Researcher: The target is a peptidase S24/S26A/S26B/S26C domain-containing protein from Bacteroidales: MRSVTLPNEVMLPEVAKMLSEGKQITIRAKGNSMLPFIVGGRDSVVLEKREVYNIGDIVLAEIGSKQFVLHRILKMDNEQVILMGDGNVSGVERCHKENICGLAITIIHKGKPVDCHSRREYRKALLWRKLLPVRRYLLAIYRQTI

The starting design is a 78-residue minibinder: MYELIVEVVPLDGGKVYAVSVPSYDEDGNYLAQRENDVISKTEEEALEVARRLARLYRKYLKSQGFLRLRVRVKVRRQ

The predicted pose of the binder on its target:
């Protein structure tokens, strides 16, 4: 079954432009690079541009010409941001702070909003980062439940 | 002829407005809404965003061979 939708390489540049104008944009997640926090195809993410981003934030970032990721900030200094998907066991993306298009503020799962900035969600994200050495096994188990 | 409607949907009793694009299958049956929602505080802002998205959809889909396509903007009232 085929739907009439725009591909990401067409839609996301426009989303980034609207975010730069101060608009709040909701997008449907595609792919599973942010498991277990975001399930592609079913979850939506509310985005908003911010002046300041912190380690542990989930951001939409342009990492190449019309190439975007929705990943978590792993490391950051004055000029460089290192991103990693929660569903990845290795590999990172690098960009500059000006390549960050927006902050994920809410994840909508089956119509239920989850505040990305609650203390609970930050603690879960921190734990998940510490579990990196065993992450591949945890994800394998998780994928069997979805 | 296919018709794609970019909707402006009042939420929270009209306090905010979402801009949504529905999905249809090959036969024209409705599949889903809210593919790429944009939240605006006023109807006027939502309509401008909706018109931008409509132009983007029209241009892209014509380039993909959807020559018998209408893209319209509509406010959902009820």
């Amino acid at each position: 079954m085929r739907s009439v939708t725009l591909p990401n390489e067409v839609m996301l540049p426009e989303v980034a432009k609207m975010l730069s104008e101060g608009k709040q944009i909701t997008i449907r997640a595609k792919g599973n690079s942010m498991l277990p926090f975001i399930v592609g195809g079913r979850d939506s993410v509310v985005l908003e541009k911010r002046e300041v981003y912190n380690i542990g934030d989930i951001v939409l970032a342009e990492i190449g010409s019309k190439q975007f990721v929705l990943h978590r900030i792993l490391k950051m200094d004055n000029e460089q941001v290192i991103l990693m998907g929660d569903g990845n066991v290795s590999g990172v993306e690098r960009c500059h702070k000006e390549n960050i298009c927006g902050l994920a503020i809410t994840i909508i799962h089956k119509g239920k909003p989850v505040d990305c900035h609650s203390r609970r969600e930050y603690r879960k994200a921190l734990l998940w980062r510490k579990l990196l050495p065993v992450r591949r096994y945890l994800l394998a188990i998780y994928r069997q439940t979805i | 002829m296919y018709e794609l409607i970019v909707e402006v949907v009042p939420l929270d009793g009209g306090k905010v407005y979402a801009v949504s694009v529905p999905s249809y299958d090959e036969d024209g049956n409705y599949l889903a809404q809210r593919e790429n929602d944009v939240i605006s505080k006023t109807e006027e802002e939502a309509l401008e965003v909706a018109r931008r998205l409509a132009r983007l959809y029209r241009k892209y889909l014509k380039s993909q061979g959807f020559l018998r396509l209408r893209v319209r903007v509509k406010v959902r009232r009820q």

How does it sit?

Modeller: The structures and binding outcomes here are all computed, with nothing measured in a lab. The binder's fourth strand pairs with the target's backbone at Q24 and T26. Its first helix lies against target L6, V10, M11 and M18, with charged target residues alongside.

Researcher: Binder Q33, in the third strand, grazes target R28. If we changed Q to D at position 33, would binding suffer?

Modeller: No, it is predicted to hold steady. Aspartate finds no lasting contact, which probably explains why its charge adds nothing. The starting design remains the current lead.

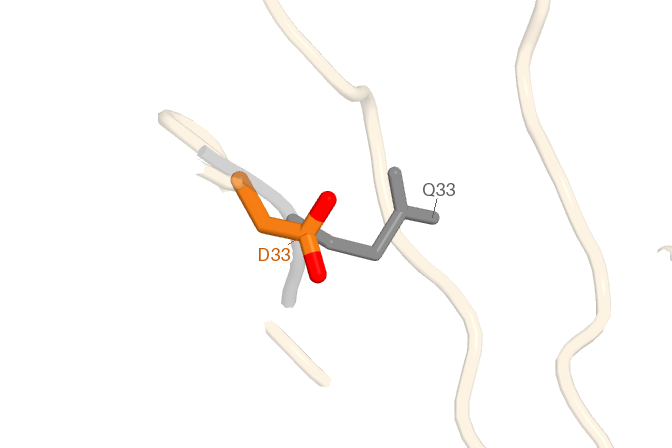
Q to D at binder position 33, with no target residue near enough to draw; close-ups show old side chains gray, new ones orange and target residues blue. Throughout, dashed lines are the polar contacts of just the one model drawn; only those that persist from model to model count as bonds in the text.

Researcher: Binder R52, on the helix, forms salt bridges with target E14 and E21 but sits near the target's positive K17 and K23. Does R to L at position 52 strengthen, weaken or preserve binding?

Modeller: It weakens it, by this estimate. No reliable bound arrangement emerges, plausibly because leucine cannot pair with the glutamates.

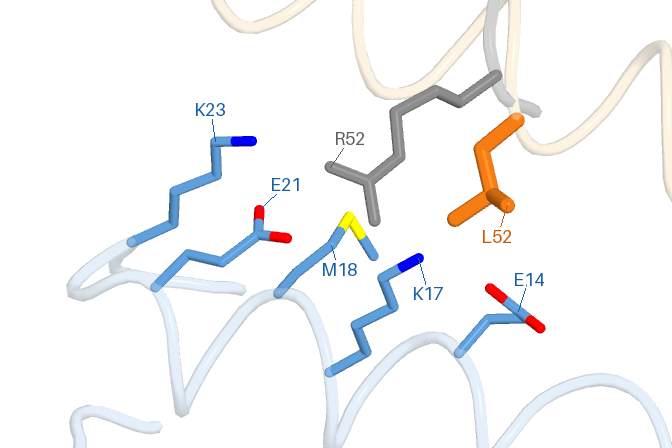
R to L at binder position 52, with target E14, K17, E21 and K23.

Researcher: At that same bridging arginine, does R to Y at position 52 do anything to binding?

Modeller: Yes, it weakens predicted binding, and the binder's placement becomes uncertain. An aromatic ring seems a poor substitute for the charge.

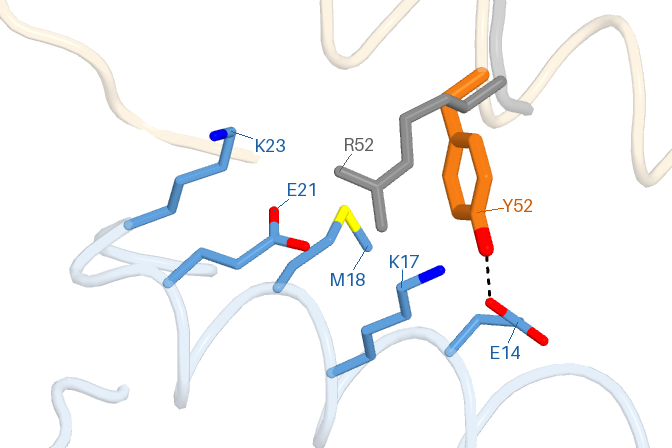
R to Y at binder position 52, with target E14, M18 and E21.

Researcher: Say whether R to Q at position 52, beside those same glutamates, hurts or helps.

Modeller: It hurts in the prediction, again leaving no dependable pose. Glutamine can hydrogen bond but is neutral, so polarity alone appears insufficient. Arginine stays.

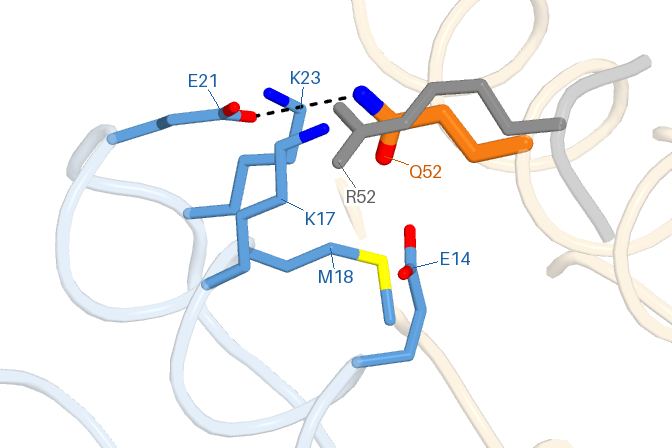
R to Q at binder position 52, with target E14, M18 and E21.

Researcher: Binder V38, in the fourth strand, rests against target I25. Would binding suffer with V to Y at position 38?

Modeller: No, it is expected to stay about level. Tyrosine reaches target M11, I25 and I27. Binder D37 gains a salt bridge to target R28 but loses its backbone bond to target T26, so gains and losses may cancel. Valine stays.

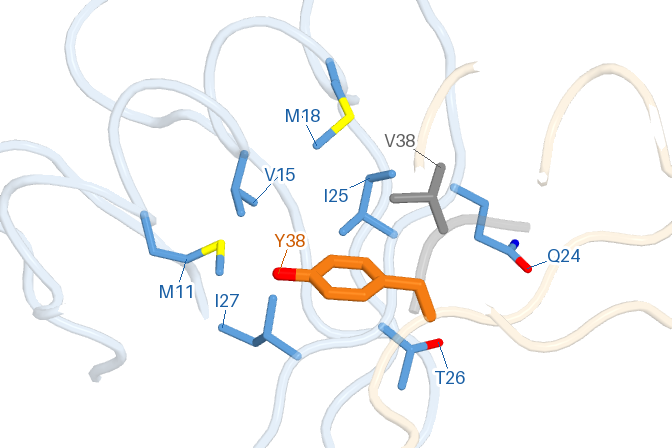
V to Y at binder position 38, with target M11, I25 and I27.

Researcher: Binder L56, on the helix, touches target L6, V10 and E14. What is your best estimate for L to V at position 56?

Modeller: Much stronger predicted binding, making this the current lead. Valine keeps target V10 and E14, while target L6 now meets binder V21. Binder D37 switches its backbone bond from target T26 to R28, which binder N36 also bonds. The shorter side chain may let the strand settle into a better pairing.

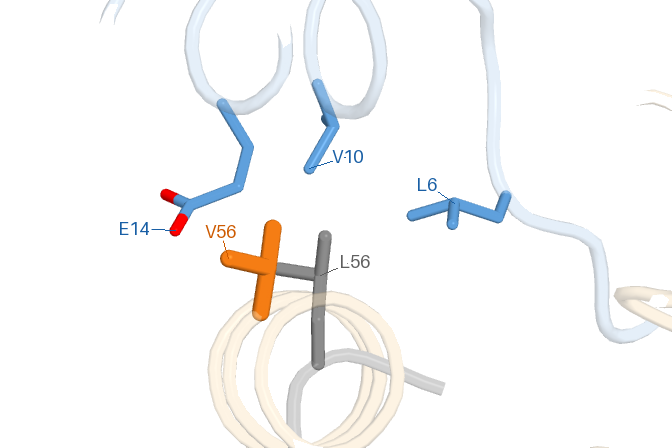
L to V at binder position 56, with target L6, V10 and E14.

Researcher: Binder V38 now only brushes target I25, T26 and I27. Does V to M at position 38 do anything?

Modeller: Yes, it weakens modelled binding. Methionine reaches target M11, V15 and M18, but binder L53 loses target E14, and binder E26 loses its backbone bond to target R2. As with tyrosine, extra reach here seems to cost contacts elsewhere.

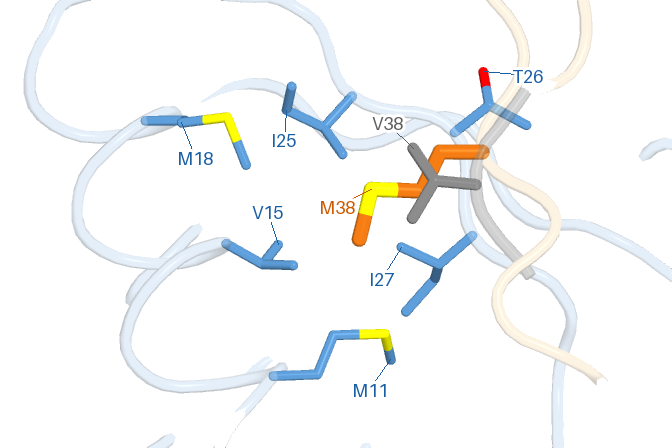
V to M at binder position 38, with target M11, V15 and M18.

Researcher: In the current lead, R52 lies against target M18 and still bridges target E14 and E21. Does R to Y at position 52 hurt or help here?

Modeller: It hurts badly in the prediction, and the binder cannot be placed reliably. The salt bridges apparently matter in this arrangement too.

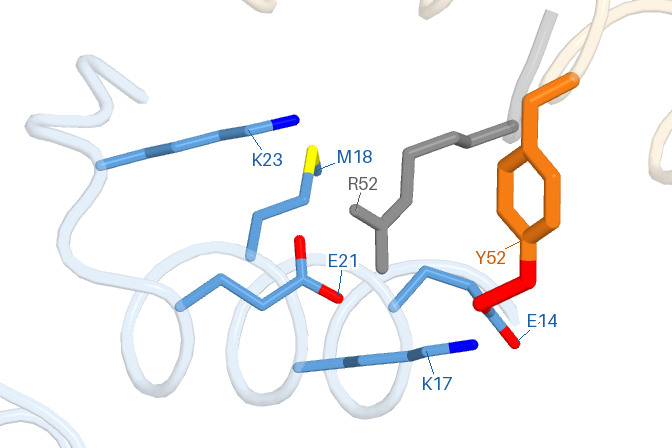
R to Y at binder position 52, with target E14, M18 and E21.

Researcher: Binder F66, in a loop, leans on target V4. If we changed F to D at position 66, would binding suffer?

Modeller: Yes, predicted binding falls sharply. There is no trustworthy pose to inspect, but a charged carboxylate is probably a poor partner for the valine that the ring covers.

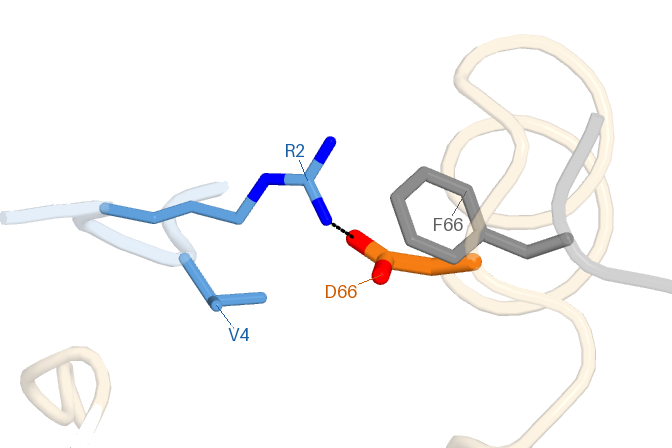
F to D at binder position 66, with target R2 and V4.

Researcher: Binder Y57, on the helix, contacts target L6. Does Y to V at position 57 strengthen, weaken or preserve binding?

Modeller: It weakens it greatly, by this estimate. Valine still touches target L6, but binder N36 loses its bond to target R28. The small side chain may leave this part of the interface underfilled.

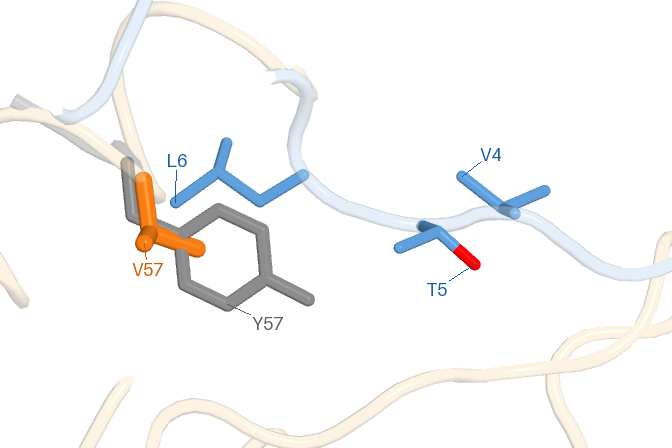
Y to V at binder position 57, with target V4, T5 and L6.

Researcher: Binder K41, in a loop, just reaches target Q24. Does K to N at position 41 do anything at all?

Modeller: Not really, it is computed to be neutral and is not kept. Asparagine has no steady partner, suggesting a peripheral position, although binder R34 gains a hydrogen bond to the backbone of target L6.

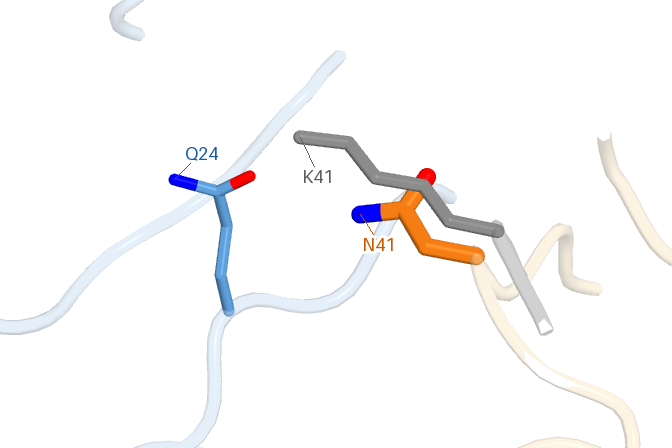
K to N at binder position 41, with target Q24.

Researcher: Binder L53, on the helix, sits against target E14. Say whether L to H at position 53 hurts or helps.

Modeller: It hurts predicted binding severely. Histidine meets target M11, and binder N36 loses its bond to target R28. A polar ring may fit poorly beside that greasy methionine.

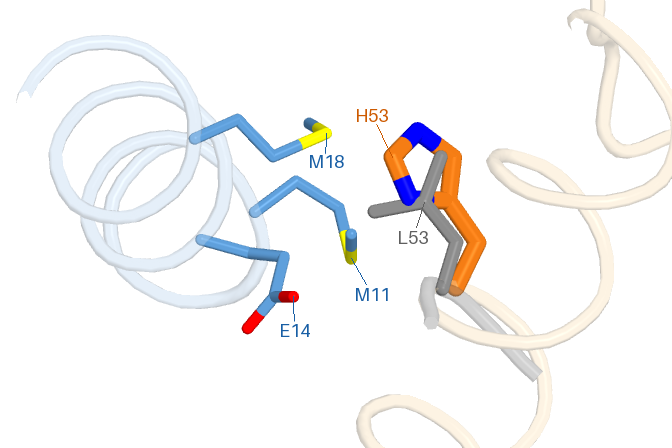
L to H at binder position 53, with target M11, E14 and M18.

Researcher: If that same leucine changed from L to W at position 53, would binding suffer?

Modeller: Yes, it is predicted to suffer. Tryptophan spreads across target L6, M11, E14, V15 and M18, but the binder shifts, losing backbone bonds to target R2 and R28. Its bulk probably displaces the binder, so leucine stays.

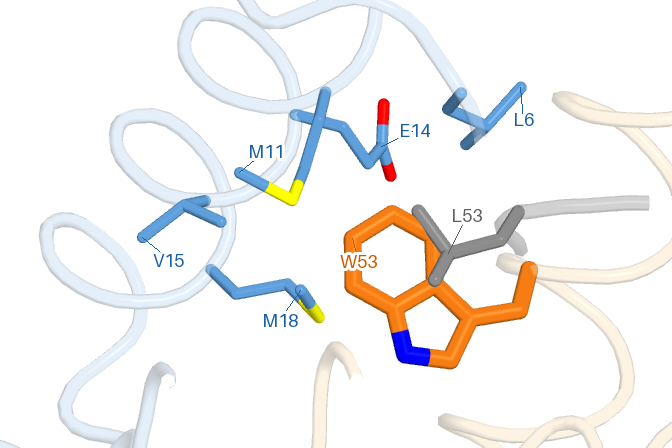
L to W at binder position 53, with target L6, M11, E14, V15 and M18.

Researcher: Binder D25, in a loop, skims target R2, S3 and V4. What is your estimate for D to T at position 25?

Modeller: Binding is preserved, by this estimate. Threonine makes no lasting contact, and binder E26 loses its backbone bond to target R2, suggesting that bond is dispensable. The current lead stands.

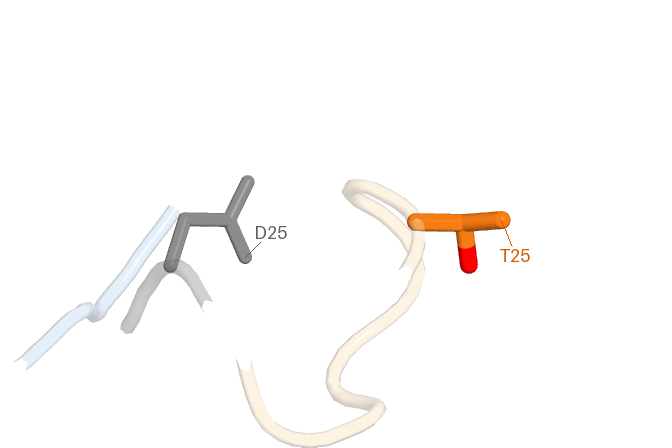
D to T at binder position 25, with the old binder laid onto the new pose and no target residue near enough to draw.

Researcher: Back at binder Y57, against target L6, does Y to L at position 57 do anything?

Modeller: Yes, it greatly weakens computed binding. Leucine retains target L6, and the lost bond between binder E26 and target R2 hardly explains the drop. Since valine also fares badly, tyrosine's ring or hydroxyl probably matters.

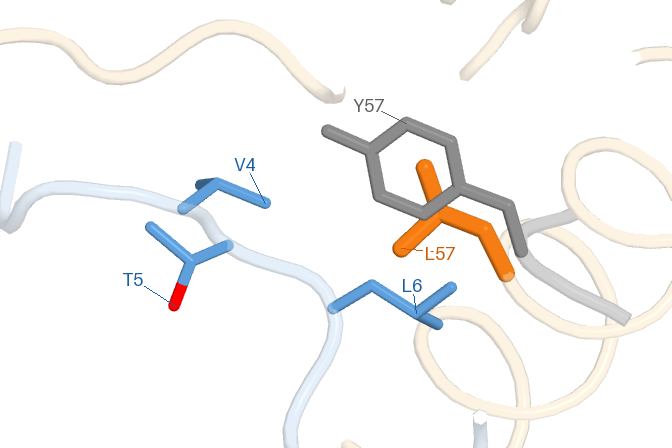
Y to L at binder position 57, with target V4, T5 and L6.

Researcher: Binder Y60, on the helix, covers target P7 and V10. Does Y to R at position 60 hurt or help?

Modeller: Neither, in the prediction. Arginine keeps target P7 and forms a salt bridge with target E9, but gives up target V10 and approaches the target's positive K66. These effects may balance, and tyrosine stays.

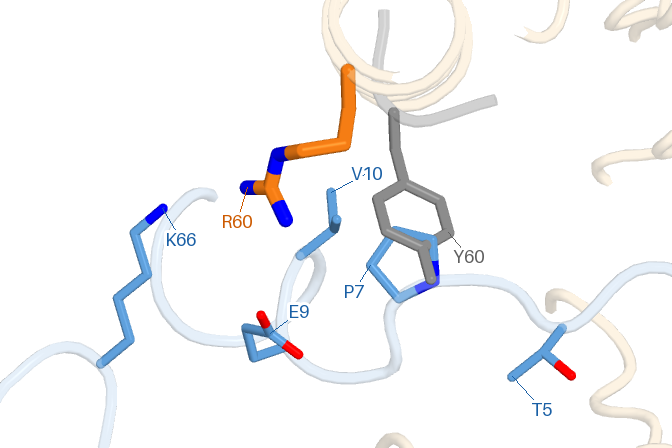
Y to R at binder position 60, with target P7, E9, V10 and K66.

Researcher: Binder S23, in the second strand, lightly touches target V4 and T5. Would binding suffer with S to F at position 23?

Modeller: No, predicted binding actually improves, and this becomes the current lead. Phenylalanine rests on target V4, binder A32 gains target V4 and L6, and binder R34 bonds to the backbone of target L6. Better nonpolar coverage likely secures this target loop.

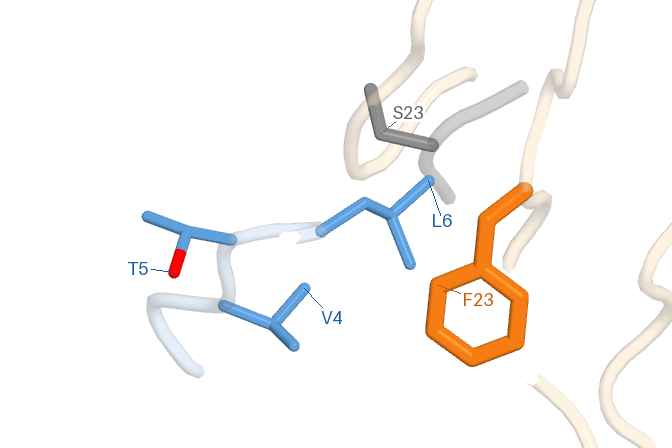
S to F at binder position 23, with target V4, T5 and L6.

Researcher: Binder Y30, in a loop, has no lasting target contact. Does Y to L at position 30 strengthen, weaken or preserve binding?

Modeller: It strengthens it, by this estimate, so the edit joins the current lead. Leucine has no steady target partner either, and binder D37 loses a salt bridge to target R28. The contacts do not explain this gain.

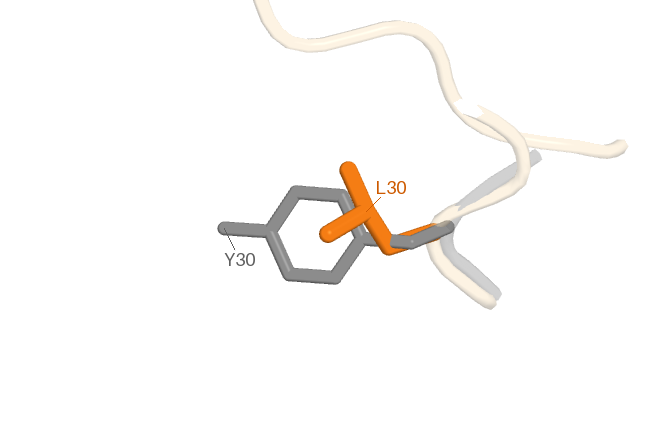
Y to L at binder position 30, with no target residue near enough to draw.

Researcher: Binder D37, in the fourth strand, touches target M11, pairs with the backbone of target R28 and forms a salt bridge with target K30. Does D to F at position 37 do anything?

Modeller: Yes, it weakens modelled binding. Phenylalanine keeps the backbone pairing and contacts target M11 and I27, but the salt bridge disappears, as does binder E35's backbone bond to target R28. Those polar losses probably outweigh the added packing.

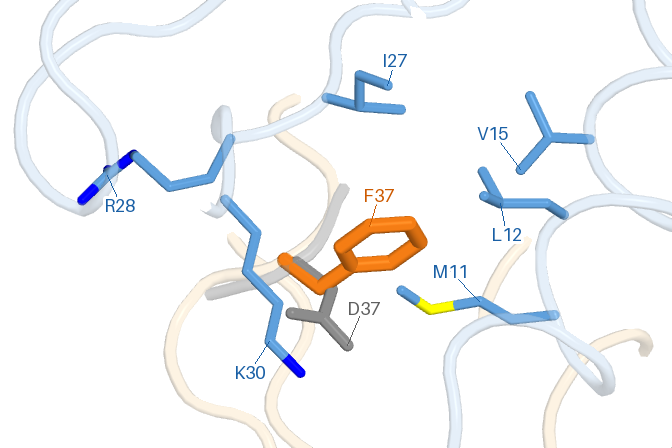
D to F at binder position 37, with target M11, I27, R28 and K30.

Researcher: Which design comes out best overall?

Modeller: The one combining L to V at position 56, S to F at position 23 and Y to L at position 30. It has a confidently modelled interface and is predicted to bind far better than the start: MYELIVEVVPLDGGKVYAVSVPFYDEDGNLLAQRENDVISKTEEEALEVARRLARVYRKYLKSQGFLRLRVRVKVRRQ

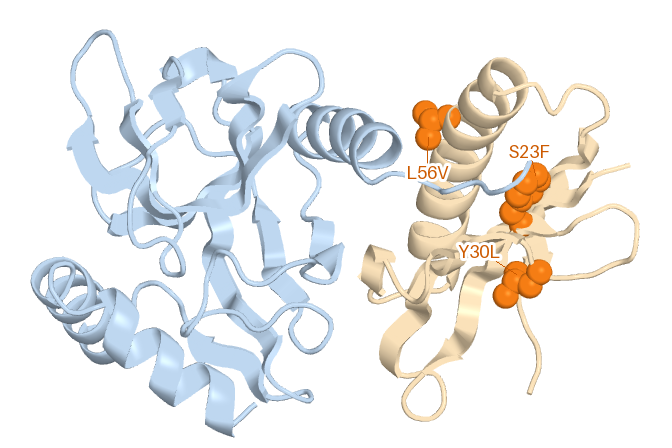
The whole final complex, with the target pale blue, the binder pale orange and side chains that differ from the start as orange spheres.

Researcher: What does this target want from a binder?

Modeller: On the binder's helix, the predictions favor arginine at 52 for target E14 and E21, leucine at 53 against target M11, and compact valine at 56 against target V10 and E14. They favor tyrosine at 57, which in the final design touches target L6, V10 and M11 and hydrogen bonds to the backbone of target P7. Elsewhere, they favor phenylalanines at binder positions 23 and 66 around target V4, a strand paired with target T26 and R28, and aspartate at binder position 37 facing target K30.

They argue against removing the binder's charge at 52 or 37, putting aspartate at 66, shrinking 57 to an aliphatic side chain, or placing histidine or tryptophan at 53. Extra bulk at 38 brings no predicted benefit, even though it touches more of the target.